# Minibinder variants against an acylphosphatase

The target was an acylphosphatase from a Gammaproteobacteria bacterium.

Target sequence: MICKKCLVSGRVQGVFYRHTAARRAQELGVSGYAHNLADGRVEVLACGEDAAVSAFVKWLWIGSSGCRVTAVEVTDAAVDALQASAGFHTK

Starting binder sequence: SNLLEIIYDVAEDVWNHAKREAREKGITPKDPLLAAIEAMERIIKDPKVPEEIRRQLKDNRKEIEEILREMYRRQ

The two are predicted to dock like this:
């Protein structure tokens, strides 16, 4: 199990990016969250098997149909930072 | 996550969508709450928006409008 923290920049708020990310995470078996930041970015925590997390992070560049992703900054995160072990949340 | 959290997040995206539409058009809405409610109705009819989101907006319209009013009051 690995965790990645991702900062997603671009036209990513007001385009249902977080909802679409949650659906994709559920399909891949990735847990974590997607939160809107005050500066207009979306913060994503993605935890799971290495292959699943890697696929999900690649998907973050695609996003929802109305978005335009300009950057995805990825850093490692502590596995114990995951407080909710059940599923993927947008809040 | 519970239904209320999902509805709140959808309402936030409606609010942000309306703000961006106004900014892109160079318009300052006289009634930002009404502008957000009208944006919700356009989103409901937009086939590019995921069907699940359109359905949630239709099914929870009153709750979403109340959240939009709360967001407006905080401006």
């Amino acid at each position: 199990m690995i965790c990645k923290k991702c900062l997603v920049s671009g036209r990513v708020q007001g385009v249902f990016y977080r909802h679409t990310a949650a659906r994709r995470a559920q399909e891949l078996g990735v847990s974590g969250y997607a939160h809107n930041l005050a500066d207009g970015r979306v913060e994503v925590l993605a935890c799971g098997e290495d292959a699943a997390v890697s696929a999900f992070v690649k998907w973050l560049w695609i996003g929802s149909s109305g978005c335009r992703v300009t950057a995805v900054e990825v850093t490692d995160a502590a596995v114990d930072a995951l407080q909710a072990s059940a599923g993927f949340h947008t809040k | 996550s519970n239904l209320l959290e999902i509805i709140y997040d959808v309402a936030e995206d409606v609010w942000n969508h309306a703000k961006r539409e106004a900014r892109e058009k160079g318009i300052t809405p006289k009634d930002p709450l009404l502008a957000a409610i009208e944006a919700m109705e356009r989103i409901i009819k937009d086939p590019k928006v995921p069907e699940e989101i359109r359905r949630q907006l239709k099914d929870n319209r009153k709750e979403i409008e109340e959240i939009l009013r709360e967001m407006y009051r905080r401006q």

All structures and binding outcomes described here came from computational prediction, and none was measured.

## Step 1: R20H+I43Y

R20H+I43Y underperformed the starting design in silico. On the binder's first helix, R20 had rested against target R11, despite their shared positive charge, and hydrogen-bonded to the backbone of target Q13. On the second helix, I43 had packed against target F16. Histidine may have lacked the reach, or tyrosine may have been too bulky, but the variant had no reliable pose to tell these apart.

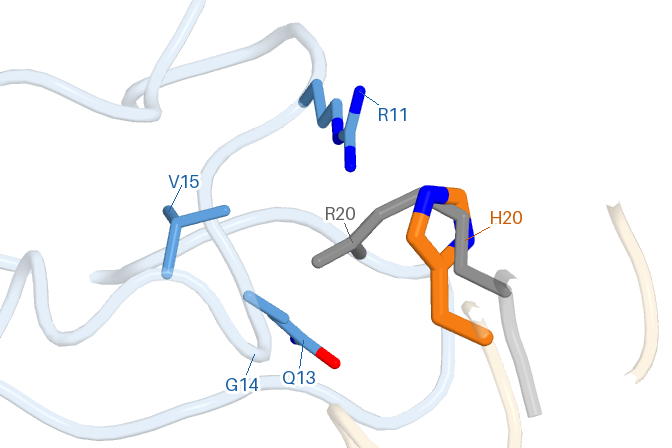
R20H near target R11, Q13, G14 and V15, with the old side chain in gray, the new one in orange and target residues in blue. In every panel, a dashed line is a polar contact in that particular model; the discussion ignores those that don't recur across predictions.

## Step 2: R20Q+I53Q

With R20Q+I53Q, predicted affinity was far lower than for the start, and the binder's placement became uncertain. I53, on its third helix, had lain against target F16 and H19. A polar amide probably suited those rings less than a hydrophobic side chain did, although losing binder R20 may also have mattered.

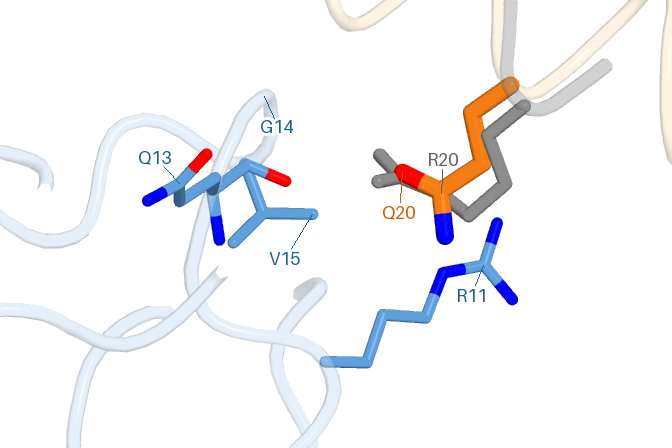
R20Q beside target R11, Q13, G14 and V15.

## Step 3: D9R+D13V+Q56N

D9R+D13V+Q56N underperformed the start by a wide margin in silico and gave no dependable pose. Binder D9 and D13 had both formed salt bridges with target R18, while Q56 had only grazed target H19. Removing both acids and adding an arginine plausibly turned attraction into repulsion, though no single mutation could be blamed.

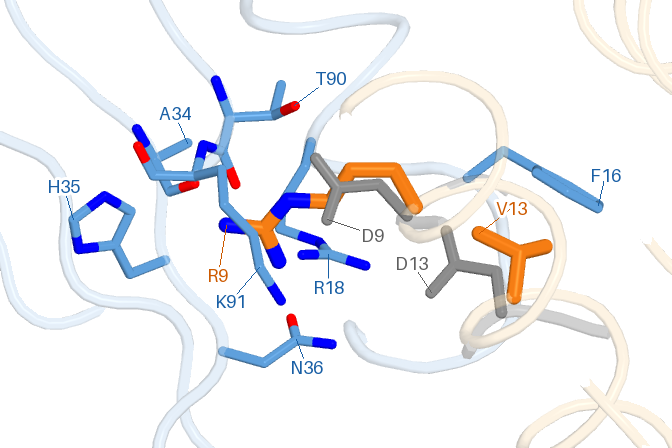
D9R and D13V, laid onto the earlier design's pose, with target residues including F16, R18, T90 and K91.

## Step 4: E5N

E5N left predicted affinity about the same, so the start remained the best design so far. Binder E5 had leaned on target K91, whereas the shorter asparagine made no lasting contact. That interaction apparently contributed little in this design.

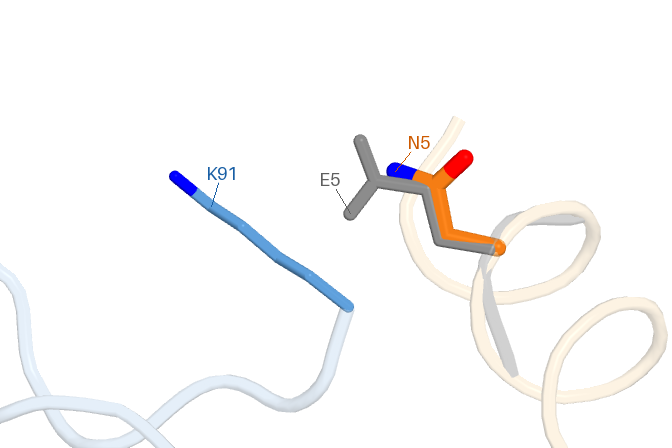
E5N next to target K91.

## Step 5: P50A+L57Y

Predicted affinity was lower for P50A+L57Y than for the start. Neither P50, in a binder loop, nor L57, on the third helix, had touched the target consistently, and the variant could not be placed with confidence. The contacts did not explain this result.

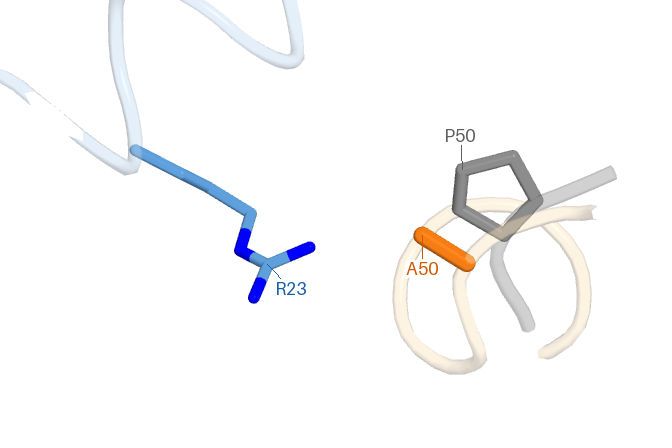
P50A with target R23.

## Step 6: D13G+E52Q

In silico, D13G+E52Q greatly underperformed the start, leaving the complex poorly defined. Binder D13 had hydrogen-bonded to the backbone of target G14 and F16 as well as pairing with R18. Binder E52 had made a hydrogen bond to target H19 and a salt bridge to R23. Glycine has no side chain and tends to destabilize helices, and glutamine has no charge, so either mutation could have been costly.

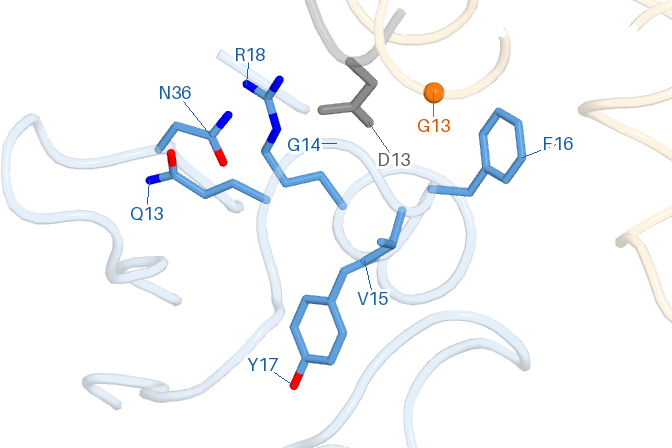
D13G beside target Q13 through R18 and N36.

## Step 7: E12R

E12R alone made predicted affinity far lower than that of the start. Binder E12 had formed a salt bridge with target R18, and no trustworthy pose emerged after the swap. The likely cause was a positive charge placed beside the target's own arginine.

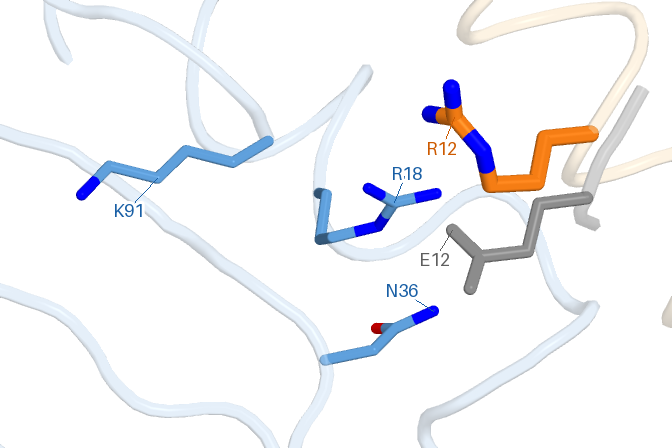
E12R with target R18, N36 and K91.

## Step 8: V10A+E12D+R20Y

The combination V10A+E12D+R20Y underperformed the start in silico. Binder V10 had only brushed target F16, while E12 had paired with target R18 and R20 had reached the target backbone at Q13. Aspartate kept the charge on a shorter side chain, and tyrosine replaced a flexible chain with a ring. Either might have spoiled the geometry, but the pose was too uncertain to say.

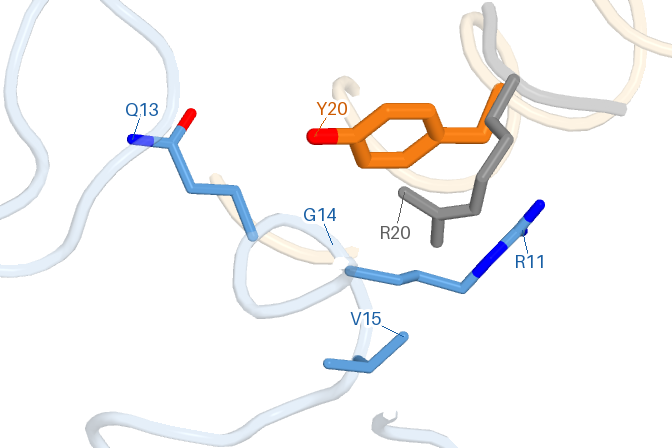
R20Y near target R11, Q13, G14 and V15.

## Step 9: D13N

D13N gave a far lower predicted affinity than the start, with no reliable placement. Asparagine is close to aspartate in size, but it is neutral and exchanges one hydrogen-bond acceptor for a donor. This suggested that the site formed by target G14, F16 and R18 needed the carboxylate itself.

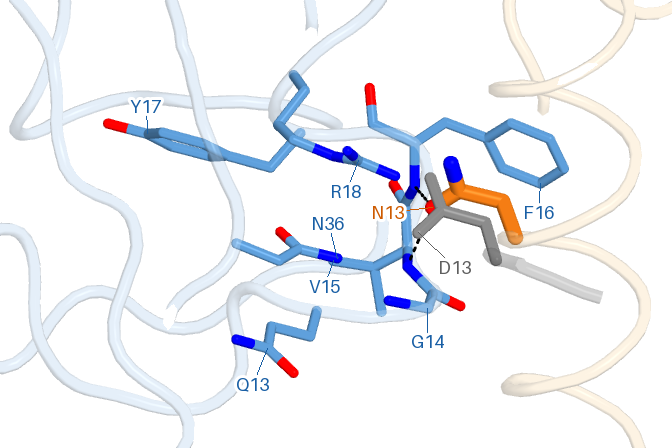
D13N among target residues including G14, F16 and R18.

## Step 10: D13I

D13I heavily underperformed the start in silico and left the pose unresolved. Isoleucine could offer packing, but neither the side-chain hydrogen bonds to the target backbone nor the salt bridge to target R18. Every variant lacking binder D13 had fared much worse, consistent with a need for those polar interactions.

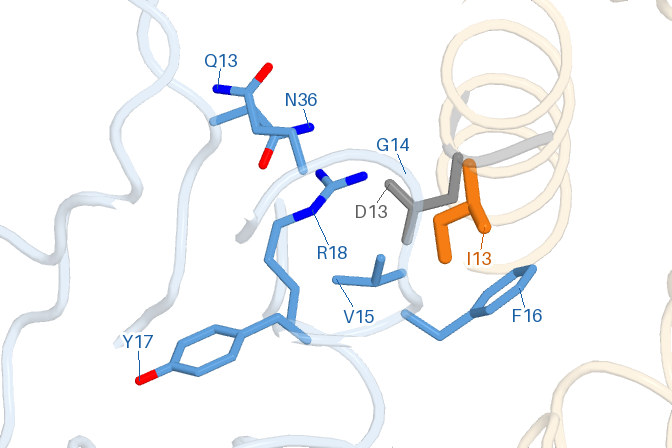
D13I, laid onto the earlier design's pose, with target residues including G14, F16 and R18.

## Step 11: N16I

N16I outperformed the start by a wide margin in silico and became the best design so far. Binder N16 had made only glancing contact with target Q13, G14 and N36, whereas isoleucine packed against Q13 and G14. Glycine leaves the backbone exposed, and a nonpolar side chain probably covered that part of the loop well. Isoleucine also suits a helix better than asparagine does, which may have helped.

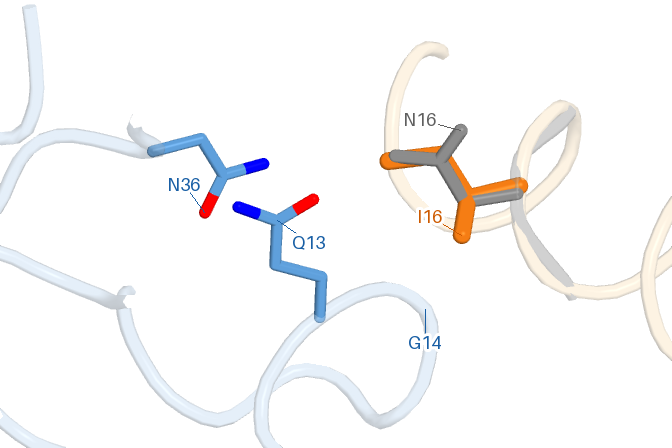
N16I beside target Q13, G14 and N36.

## Step 12: I43L+Q56F

Adding I43L+Q56F to the N16I design gave a higher predicted affinity, and both mutations were carried forward. Binder L43 lay against target F16, as isoleucine had. Binder Q56 had skimmed target H19, and F56 had no persistent contact in this model. The contacts therefore offered no clear explanation, and neither mutation could be credited alone.

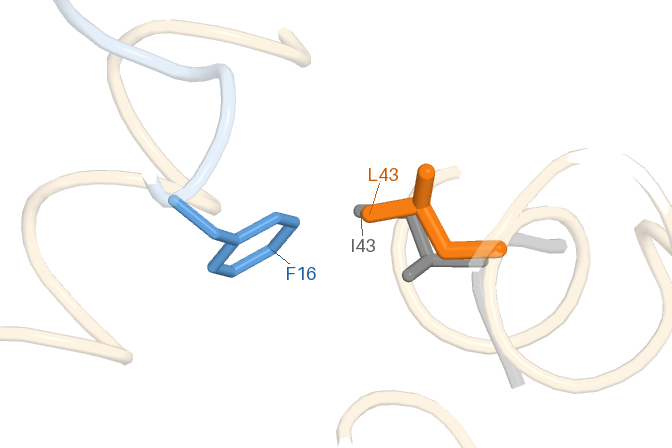
I43L next to target F16.

## Step 13: I53Y

With I53Y, predicted affinity was far lower than for the best design so far. Tyrosine still met target F16 and H19 and even added a hydrogen bond to T20, but binder V14 lost its packing against F16. The larger ring may have disturbed the close fit around that phenylalanine, at a cost the new hydrogen bond could not repay.

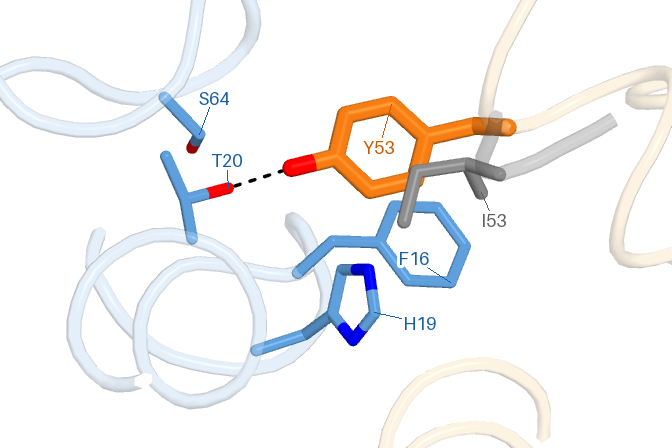
I53Y with target F16, H19, T20 and S64.

## Step 14: E12T+R20E+E24D

E12T+R20E+E24D underperformed the best design so far in silico. Binder D24 preserved the salt bridge to target R11, but T12 lost the one to target R18. Binder E20 hardly reached target R11 and lacked arginine's hydrogen bond to the Q13 backbone. Reversing a seemingly unfavorable charge thus produced no new salt bridge, and the losses at either position 12 or 20 could have accounted for the result.

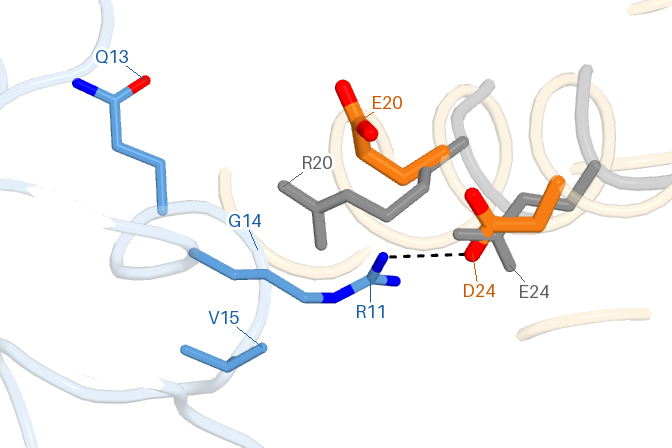
R20E and E24D near target R11, Q13, G14 and V15.

## Step 15: I6Q

Predicted affinity was higher with I6Q, which joined the best design so far. Binder I6 had scarcely met target H19, whereas glutamine packed against it. Elsewhere, binder S1 gained a backbone-to-backbone hydrogen bond with target F88, and E5 gained packing and a hydrogen bond with target H89. Binder D9 lost its packing and salt bridge with target R18. The longer, polar side chain may have let the beginning of the helix settle better against the target's strand.

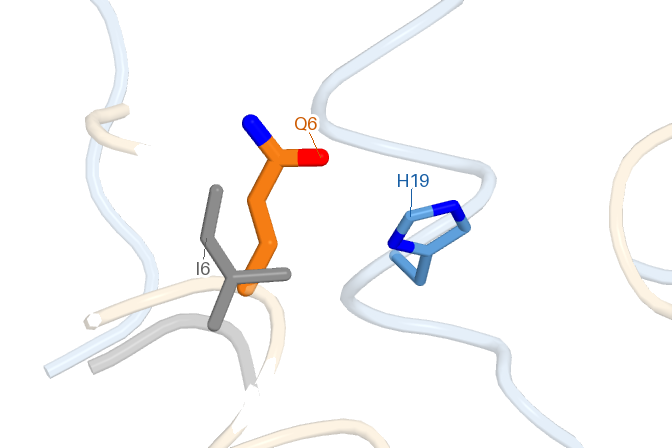
I6Q beside target H19.

## Step 16: R20H+I53Y+F56H

In silico, R20H+I53Y+F56H markedly underperformed the best design so far. Binder H20 stayed against target R11 but lost the hydrogen bond to Q13. Binder F56 had by now come to rest on target H19, a contact that H56 did not hold. The contacts with target F88 and H89 gained in step 15 disappeared, while binder D9 regained its salt bridge to target R18. Binder Y53 still touched target F16 and H19, but its large cost in step 13 made it a likely contributor.

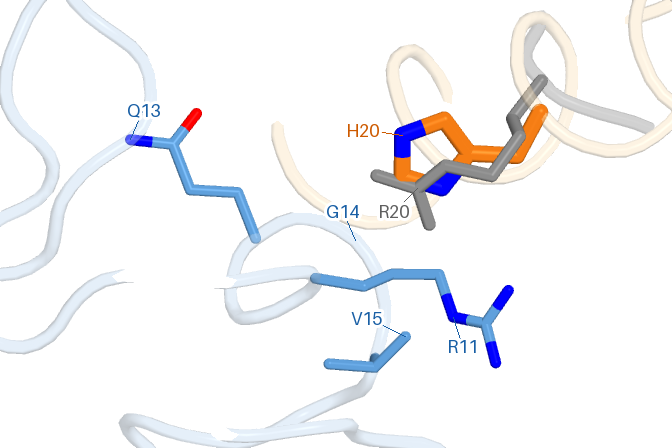
R20H with target R11, Q13, G14 and V15.

## Step 17: S1Y+E5T+D9N

S1Y+E5T+D9N had a lower predicted affinity than the best design so far. Binder Y1 lost the backbone hydrogen bond with target F88, T5 lost the hold on target H89, and Q6 no longer packed against target H19. Binder N9, however, made additional contacts with target R18, T90 and K91. These apparently did not offset the losses nearer the binder's N-terminus.

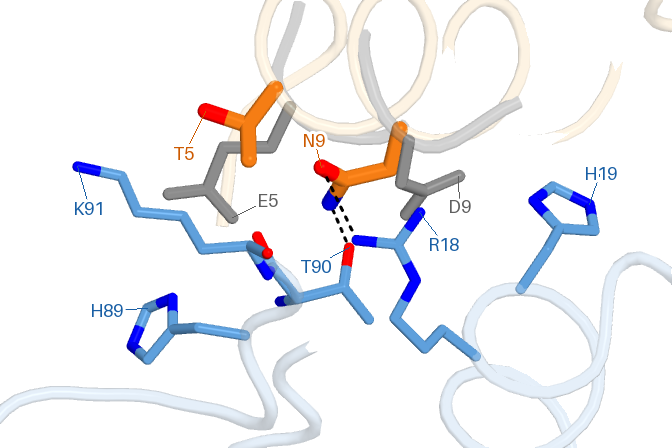
D9N and E5T with target R18, H19, H89, T90 and K91.

## Step 18: N2I+D9S+D46N

N2I+D9S+D46N outperformed the best design so far in silico and was kept. Binder I2 packed against target H89, where asparagine had made no stable contact. Like aspartate, binder S9 hydrogen-bonded to target T90 and, through its own backbone, to target R18. Binder position 46 had no regular partner on the target before or after.

The backbone of binder E5 also gained a hydrogen bond to target T90, while the contacts of binder S1 with target F88, E5 with target K91 and Q6 with target H19 were lost. New nonpolar packing on H89 was a plausible benefit, but the mutations were not tested separately.

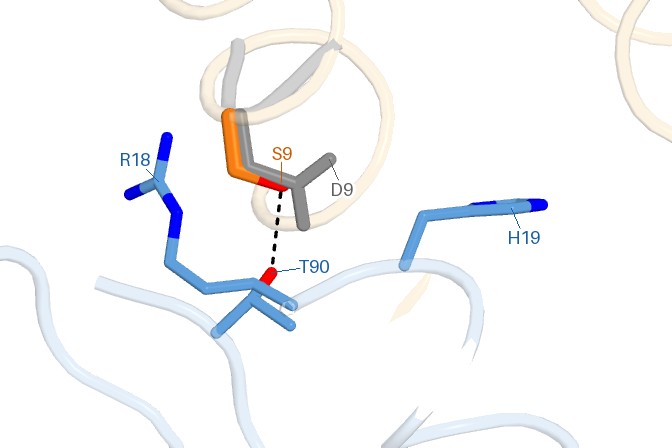
D9S near target R18, H19 and T90.

## The overall best design

The best design carried N2I+I6Q+D9S+N16I+I43L+D46N+Q56F. Its predicted affinity was far higher than that of the start, and its interface was modelled with confidence.

Final binder sequence: SILLEQIYSVAEDVWIHAKREAREKGITPKDPLLAAIEAMERLIKNPKVPEEIRRFLKDNRKEIEEILREMYRRQ

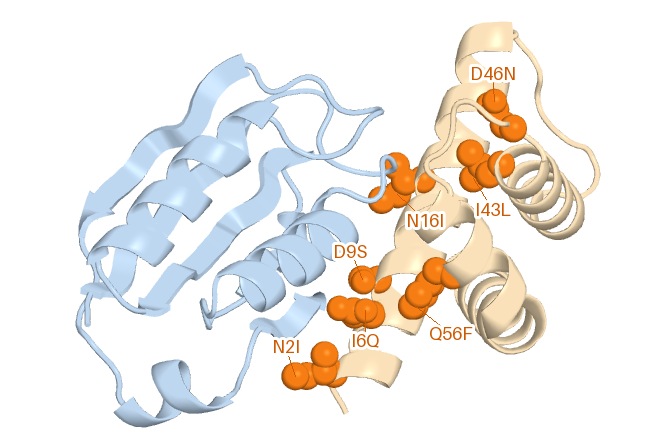
The whole final complex, with the target in pale blue, the binder in pale orange and the side chains that differ from the start as orange spheres.

## What this target wanted from a binder

The predictions favored acids at binder positions 12 and 13, both paired with target R18. D13 also hydrogen-bonded to the target backbone at G14 and F16, and even asparagine could not stand in for it. Nearby, isoleucine at binder position 16 covered target Q13 and G14 and gave the largest predicted gain. Binder R20 and E24 faced target R11, and every variant replacing R20 did worse, although each carried other mutations too.

Around target F16 and H19, the predictions favored medium-sized aliphatic side chains, namely binder V10, V14, L43 and I53. Binder F56 added a ring against H19, and E52 linked target H19 and R23.

Along the target's strand at H89 and T90, the favored design had a nonpolar I2, polar E5 and Q6, and a small hydrogen-bonding S9, so position 9 did not require an acid. Among the mutations kept there, only I6Q was shown to help alone.

The clearest things to avoid, according to the predictions, were replacing binder D13, putting a positive charge at position 12 beside target R18, and placing a bulky tyrosine at position 53.